# Changing a nanobody against a YCII-related protein

The target was a YCII-related domain-containing protein from Rhodobacterales, possibly one domain of a longer chain.

Target sequence: MTHWTVTFQDAPDMARVRADRARRDAHIAFVRAHPELQIGGALAMRPEQDFPGAIWNVEAASRDAVERLILRDPYYVASLRRYQITKWGRLPVTDAPVA

Starting nanobody: QVQLVESGGGLVQAGGSLRLSCAASGYSLILYIVGWYRQAPGKERELVAGITFIGGFTYYADSVKGRFTISRDNAKNTVYLQMNSLKPEDTAVYYCAAQDLLDDDLSYWGQGTQVTVSS

Predicted structure:
Amino acid sequence: MTHWTVTFQDAPDMARVRADRARRDAHIAFVRAHPELQIGGALAMRPEQDFPGAIWNVEAASRDAVERLILRDPYYVASLRRYQITKWGRLPVTDAPVA
Amino acid sequence: QVQLVESGGGLVQAGGSLRLSCAASGYSLILYIVGWYRQAPGKERELVAGITFIGGFTYYADSVKGRFTISRDNAKNTVYLQMNSLKPEDTAVYYCAAQDLLDDDLSYWGQGTQVTVSS
């Protein structure tokens, strides 16, 4: 099982999606159904911040499993939300310091 | 460019404690995973513990769970690794590394600090 971080880059209209009652309730139910998913509490409490719209921590076997969670989240809107999936512990050797 | 400086390594008896520090200069670590890696002679480098500055999510390798604690100080742009109940098997060079959350191909390494645990 591998550890992943997802950062979201949201367009301004994403605030309306997060505030919509029906979507918020569906999103909460989605999160509760996925114990492998943790959402960053500080970002969730300050949605107007000027850095990534949200940050997730995910335990999953593959990048594809992480991406399926992103795309199935009731908050996901392709035109408003971009994402970056980062695997923990994977670092390119080509950028390592000279020993 | 992010420059990372480790400190706090040294020689300690088994059962003892050390606290490593990793301070970044030049750039904020807010959008980075910062991890501690270790490498013993003849072995591959392994991730020991990691933290996101934003969100505060942590990771620990099974070999160190319950003994090591990673933390951050956002104001000082610094990550700490508290190492308790040290074992001779923890002997290694410990490296701090920062992985960019927005660009998977960008990472920065510190120079390393030696931790030696004597029996």

The site spanned several of the target's strands and neighbouring loops, including a stretch from Gln84 to Thr94. Residues are numbered sequentially along each chain, without an antibody numbering scheme. All structures and binding outcomes here were predicted by computer, and none was measured.

Each candidate carried changes to the nanobody and was compared with the incumbent, the best design up to that point.

## Candidate 1

Tyr59 to Leu changed a CDR2 residue resting on the target's His3 and Trp88. Leu101 to Glu changed a CDR3 residue lying against the target's Thr5, Thr7 and Thr86.

The variant was predicted to underperform the incumbent. It had no reliable pose, but burying a charge where leucine had fitted may have been costly.

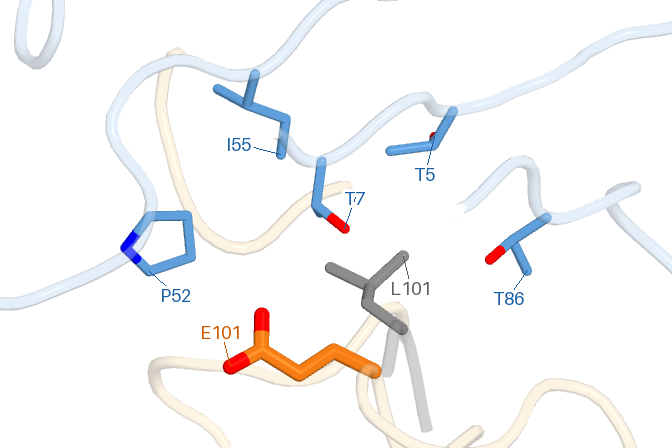
Leu101 to Glu, overlaid on the earlier pose near target Thr5, Thr7 and Thr86, with the old side chain gray, the new one orange and target residues blue. The close-ups each come from a single predicted structure, whose polar contacts are dashed; only those that persist from model to model count as bonds in the text.

## Candidate 2

Ile33 to Arg altered CDR1 beside the target's Thr86 and Trp88, and Ile54 to Gly altered CDR2 beside its Leu43 and Phe51. Leu102 to Phe replaced a CDR3 residue grazing its Thr7, Gln9 and Gln84.

The combination was classed as lowering predicted affinity. Its placement was uncertain, though giving up both isoleucines plausibly sacrificed hydrophobic packing.

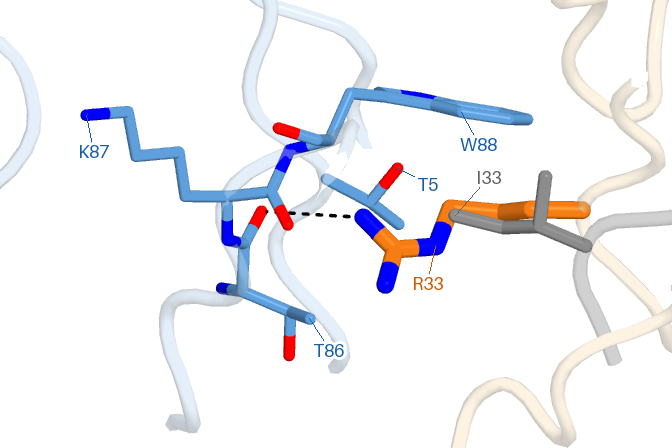
Ile33 to Arg near target Thr86 and Trp88.

## Candidate 3

Thr52 to Arg and Tyr59 to His changed CDR2 residues touching the target's Trp88. In CDR3, Asp104 to Gly removed a side chain hydrogen-bonded to target Thr86 and salt-bridged to target Arg90.

The computed result was weaker binding, with no convincing arrangement of the complex. Arginine may have crowded the tryptophan, or glycine may have left Thr86 without its polar partner.

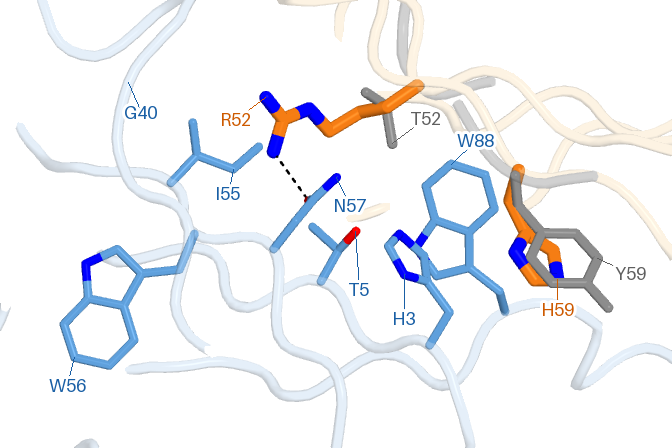
Thr52 to Arg and Tyr59 to His near target His3, Thr5 and Trp88.

## Candidate 4

Asp104 to Asn neutralized the partner of the target's Thr86 and Arg90. Ser107 to Gln lengthened a CDR3 residue that just reached target Pro92.

Predicted binding was essentially unaffected, and the incumbent stayed. Asn104 kept the hydrogen bond to Thr86 without the salt bridge, while Gln107 settled against Pro92. The nanobody's Gln99 lost its bond to the backbone of target Lys87, so gains and losses may have cancelled.

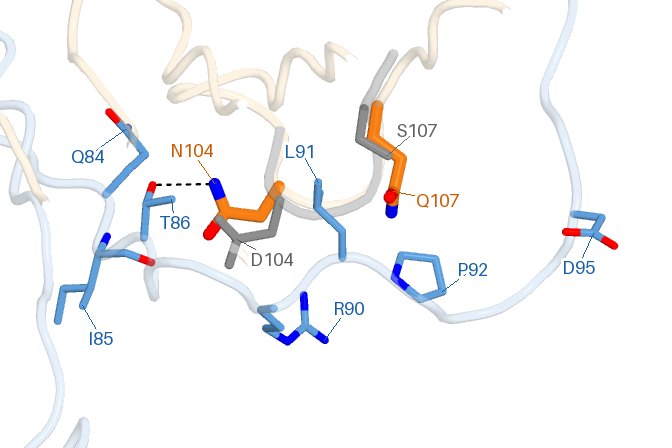
Asp104 to Asn and Ser107 to Gln near target Thr86, Arg90 and Pro92.

## Candidate 5

Ile33 to Phe enlarged a residue against the target's Thr86 and Trp88. Phe57 to His replaced a CDR2 ring covering target residues Gln38 to Gly40 and Ile55 to Asn57.

This nanobody was expected to bind more weakly, and it could not be placed reliably. The more polar histidine may have suited that patch poorly, or Phe33 may have been too bulky.

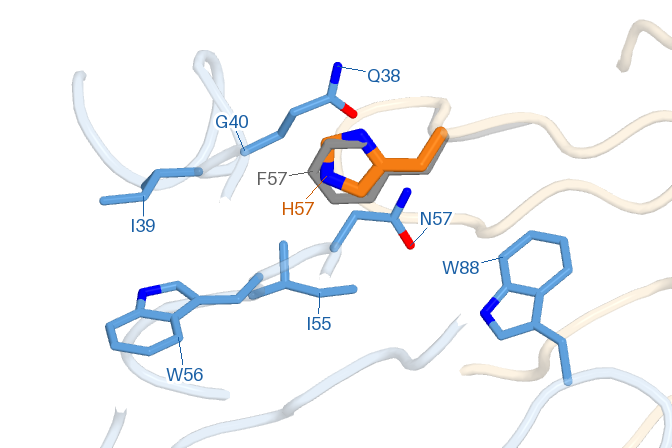
Phe57 to His, overlaid on the earlier pose near target Gln38, Ile55 and Asn57.

## Candidate 6

Gly50 to Met and Ser107 to Phe added bulk where the nanobody had skimmed the target's Trp88 and Pro92, respectively. Phe57 to Gln took the ring off the patch around target Gln38 and Asn57.

Modelled binding fell short of the incumbent's, and no dependable pose emerged. Crowding was possible, as was a penalty for again making position 57 more polar.

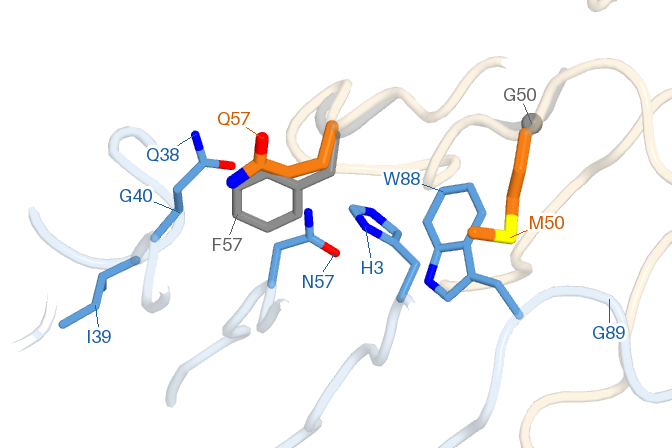
Phe57 to Gln and Gly50 to Met, overlaid on the earlier pose near target Gln38, Asn57 and Trp88.

## Candidate 7

Gln99 to Phe replaced a CDR3 residue hydrogen-bonded to the backbone of target Lys87. Ser107 to Thr added a methyl group near target Pro92.

The pair was predicted to reduce affinity, and the pose was unresolved. A phenyl ring cannot replace an amide's hydrogen bond, which offered one explanation.

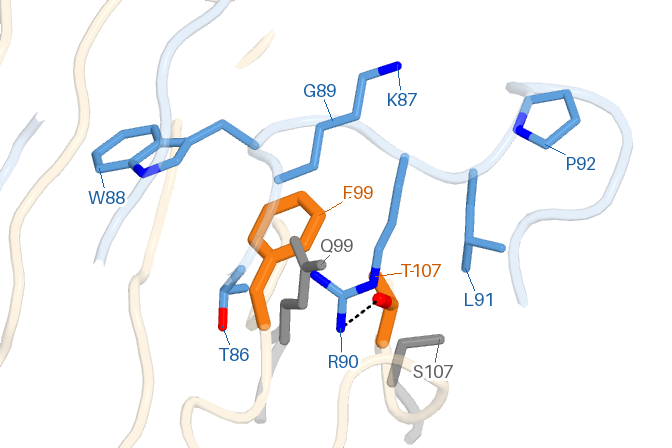
Gln99 to Phe and Ser107 to Thr near target Lys87, Trp88 and Pro92.

## Candidate 8

Thr52 to Ser trimmed a residue against the target's Trp88. Leu106 to Val changed a CDR3 residue with no consistent target contact.

Computed binding was about the same, so neither change was kept. Ser52 still met Trp88 and Val106 remained out of contact, apparently leaving the interface little altered.

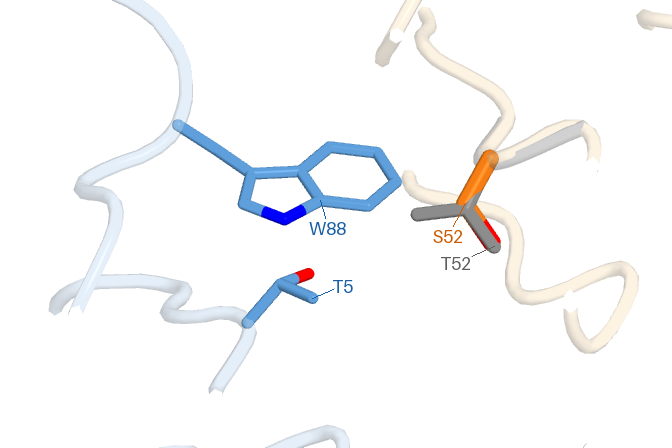
Thr52 to Ser near target Thr5 and Trp88.

## Candidate 9

Thr52 to Val swapped a hydroxyl for a methyl beside the target's Trp88. Asp104 to Asn again neutralized the partner of its Thr86 and Arg90.

Predicted binding was better, and this became the incumbent. Val52 touched target Thr5 as well as Trp88. Asn104 gave up the salt bridge but hydrogen-bonded to target Thr86 and the Ile85 backbone, while the nanobody's Leu102 nestled against target Thr7 and Gln9. A small nonpolar residue probably suited the tryptophan, although neither change was tested alone.

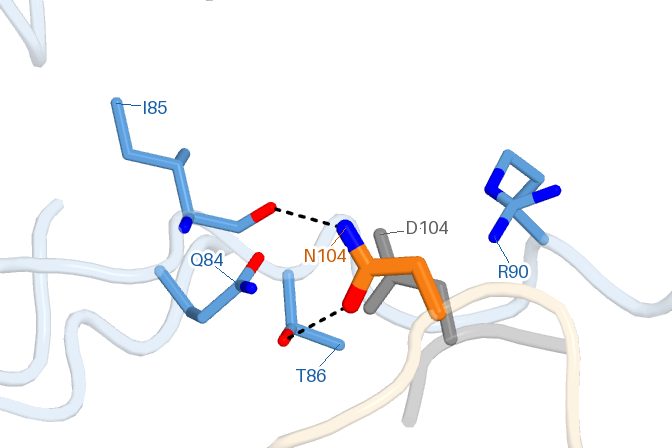
Asp104 to Asn near target Ile85, Thr86 and Arg90.

## Candidate 10

Gly55 to Thr added a side chain at a CDR2 position that lacked lasting contact. Tyr59 to Arg replaced the ring on the target's His3 and Trp88.

The variant was predicted to outperform the incumbent, and both changes were carried forward. Thr55 met target Ile55, although the nanobody's Phe57 lost part of its footprint. Arg59 preserved the tyrosine's packing, hydrogen-bonded to His3 and formed a salt bridge with target Glu59. Arginine likely fitted because its long stem could pack while its charged tip reached polar partners.

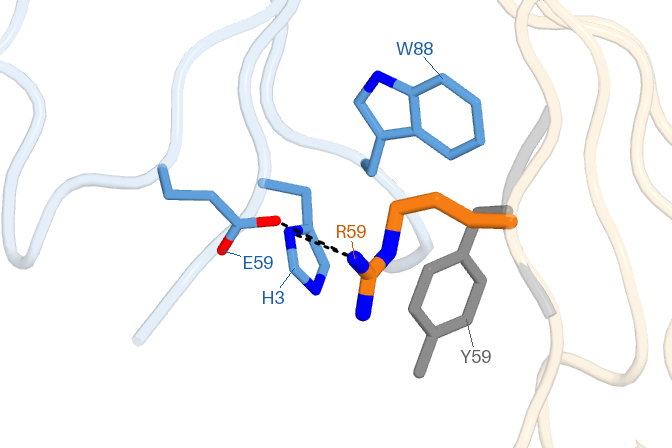
Tyr59 to Arg near target His3, Glu59 and Trp88.

## Candidate 11

In CDR3, Asp103 to Glu lengthened a residue grazing target Gln84, and Ser107 to Gly shortened one grazing target Leu91 and Pro92. Tyr108 to Asn replaced a ring with no stable contact.

The set was classed as raising predicted affinity, and all three changes entered the incumbent. Glu103 formed a salt bridge with target Arg90, probably helped by its extra reach. Gly107 and Asn108 only brushed Leu91 and Pro92. The nanobody's Arg45, Ala97 and Gln99 gained packing on target Thr94, Leu91 and Trp88, respectively, while some contacts lapsed, including Leu101's with target Thr86. Credit could not be assigned to one change.

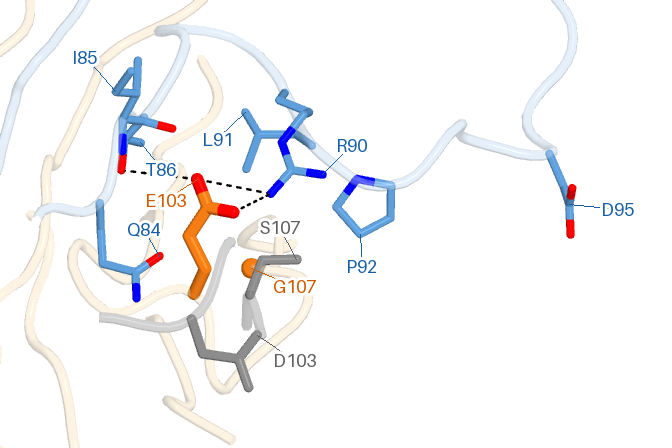
Asp103 to Glu and Ser107 to Gly near target Arg90, Leu91 and Pro92.

## Candidate 12

Ile30 to Arg changed a CDR1 residue without sustained target contact. Leu101 to Gly removed the side chain resting on target Thr5.

Computed binding was much weaker, with no trustworthy pose. Glycine may have left a cavity over the strand and loosened CDR3.

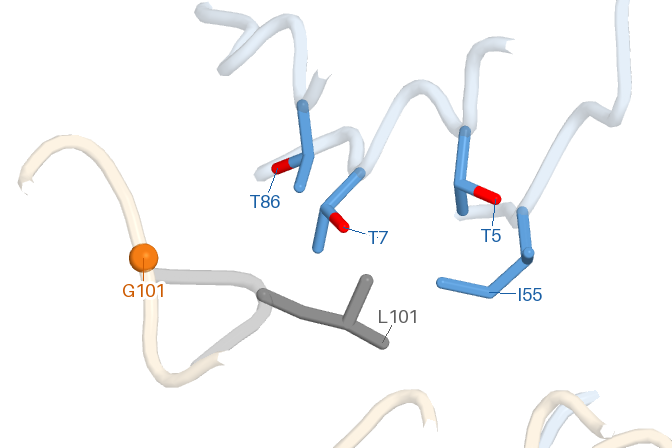
Leu101 to Gly, overlaid on the earlier pose near target Thr5, Thr7 and Thr86.

## Candidate 13

Leu101 to Gly again removed the packing on target Thr5, while Glu103 to Asn removed the charge paired with target Arg90.

Predicted binding was far worse, and the nanobody's position was unclear. Losing either the packing or the salt bridge could have contributed.

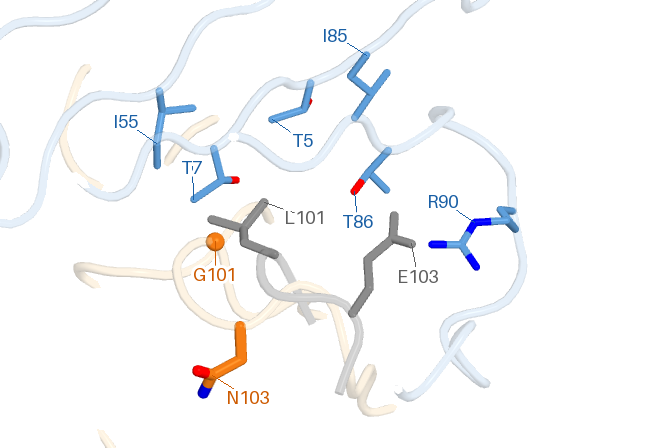
Leu101 to Gly and Glu103 to Asn near target Thr5 and Arg90.

## Candidate 14

Asp100 to Ser changed a CDR3 residue in marginal contact with target Thr86. It accompanied Leu101 to Gly, over target Thr5.

The nanobody was expected to bind far more weakly, again without a settled pose. Gly101 was common to three large declines, making it the likeliest cause, though it was never tried alone.

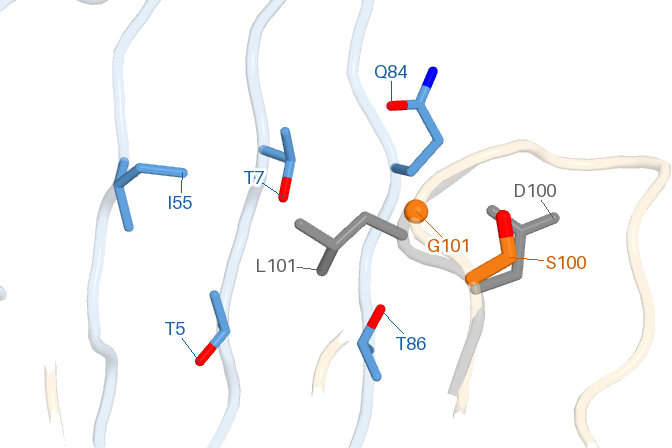
Leu101 to Gly and Asp100 to Ser near target Thr5, Thr7 and Thr86.

## Candidate 15

Glu103 to Tyr replaced the partner of target Arg90, and Gly107 to Tyr put a ring beside target Leu91 and Pro92.

The variant was predicted to underperform the incumbent by a wide margin. The pose shifted, and neither tyrosine held a target contact. The packing gained in candidate 11 disappeared, despite added contacts with target Gly89 and Thr86. The missing salt bridge, the extra bulk or both were probably responsible.

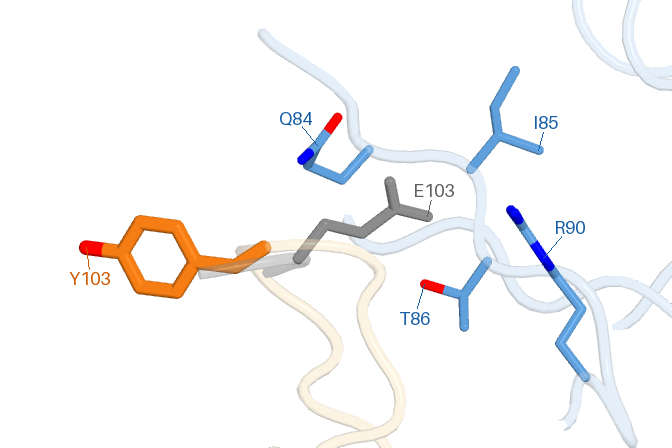
Glu103 to Tyr near target Gln84, Thr86 and Arg90.

## Candidate 16

Arg59 to Tyr and Glu103 to Asp reverted the residues paired with the target's Glu59 and Arg90. Leu102 to Phe enlarged a residue lightly touching its Thr7, Gln9 and Gln84.

The combination was predicted to reduce affinity. Tyr59 still packed on target His3 and Trp88, but both salt bridges vanished. Phe102 lay against target Thr7 and Phe51, and its backbone hydrogen-bonded to target Gln84. Those gains apparently did not offset the lost charge pairs and reduced packing on target Leu91 and Thr94.

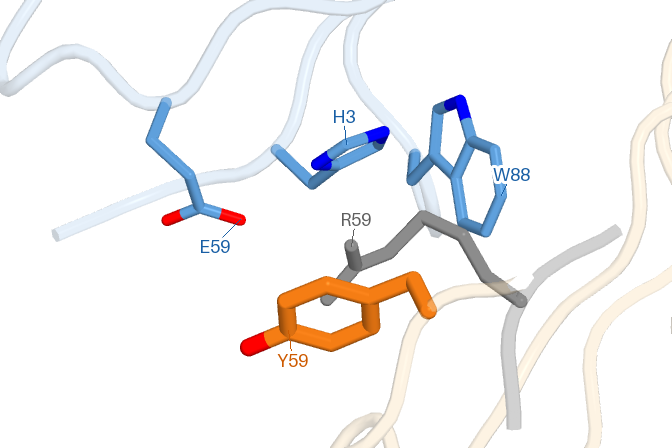
Arg59 to Tyr near target His3, Glu59 and Trp88.

## The final design

Candidate 11 was the best overall, carrying Val52, Thr55, Arg59, Glu103, Asn104, Gly107 and Asn108. It was predicted to bind far better than the starting nanobody, with moderate confidence in the modelled interface.

Final nanobody: QVQLVESGGGLVQAGGSLRLSCAASGYSLILYIVGWYRQAPGKERELVAGIVFITGFTRYADSVKGRFTISRDNAKNTVYLQMNSLKPEDTAVYYCAAQDLLENDLGNWGQGTQVTVSS

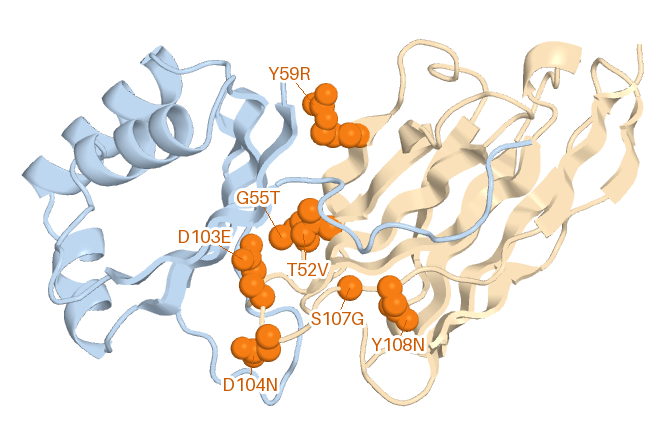
The final complex, with the target pale blue, the nanobody pale orange and side chains differing from the start as orange spheres.

## What this target wants from a binder

The predictions favored nonpolar packing around target Trp88, supplied by the nanobody's Ile33, Leu47 and Val52. They also favored keeping Leu101 over target Thr5, Ile54 against target Leu43 and Ile55, and Phe57 against target Gln38 and Asn57. The nanobody's Tyr37, Ala97 and Trp109 covered target Leu91, though none was varied.

The preferred polar side chains were long enough to reach specific partners: Arg59 for target His3 and Glu59, Glu103 for target Arg90, and Gln99 for the target backbone at Lys87, Gly89 and Arg90.

The predictions argued most strongly against glycine at 101 and the paired tyrosines at 103 and 107. They also disfavored designs with bulky residues at 33, arginine at 52, polar residues at 57 or phenylalanine at 99. Because every candidate combined changes, each single-position preference remained an inference.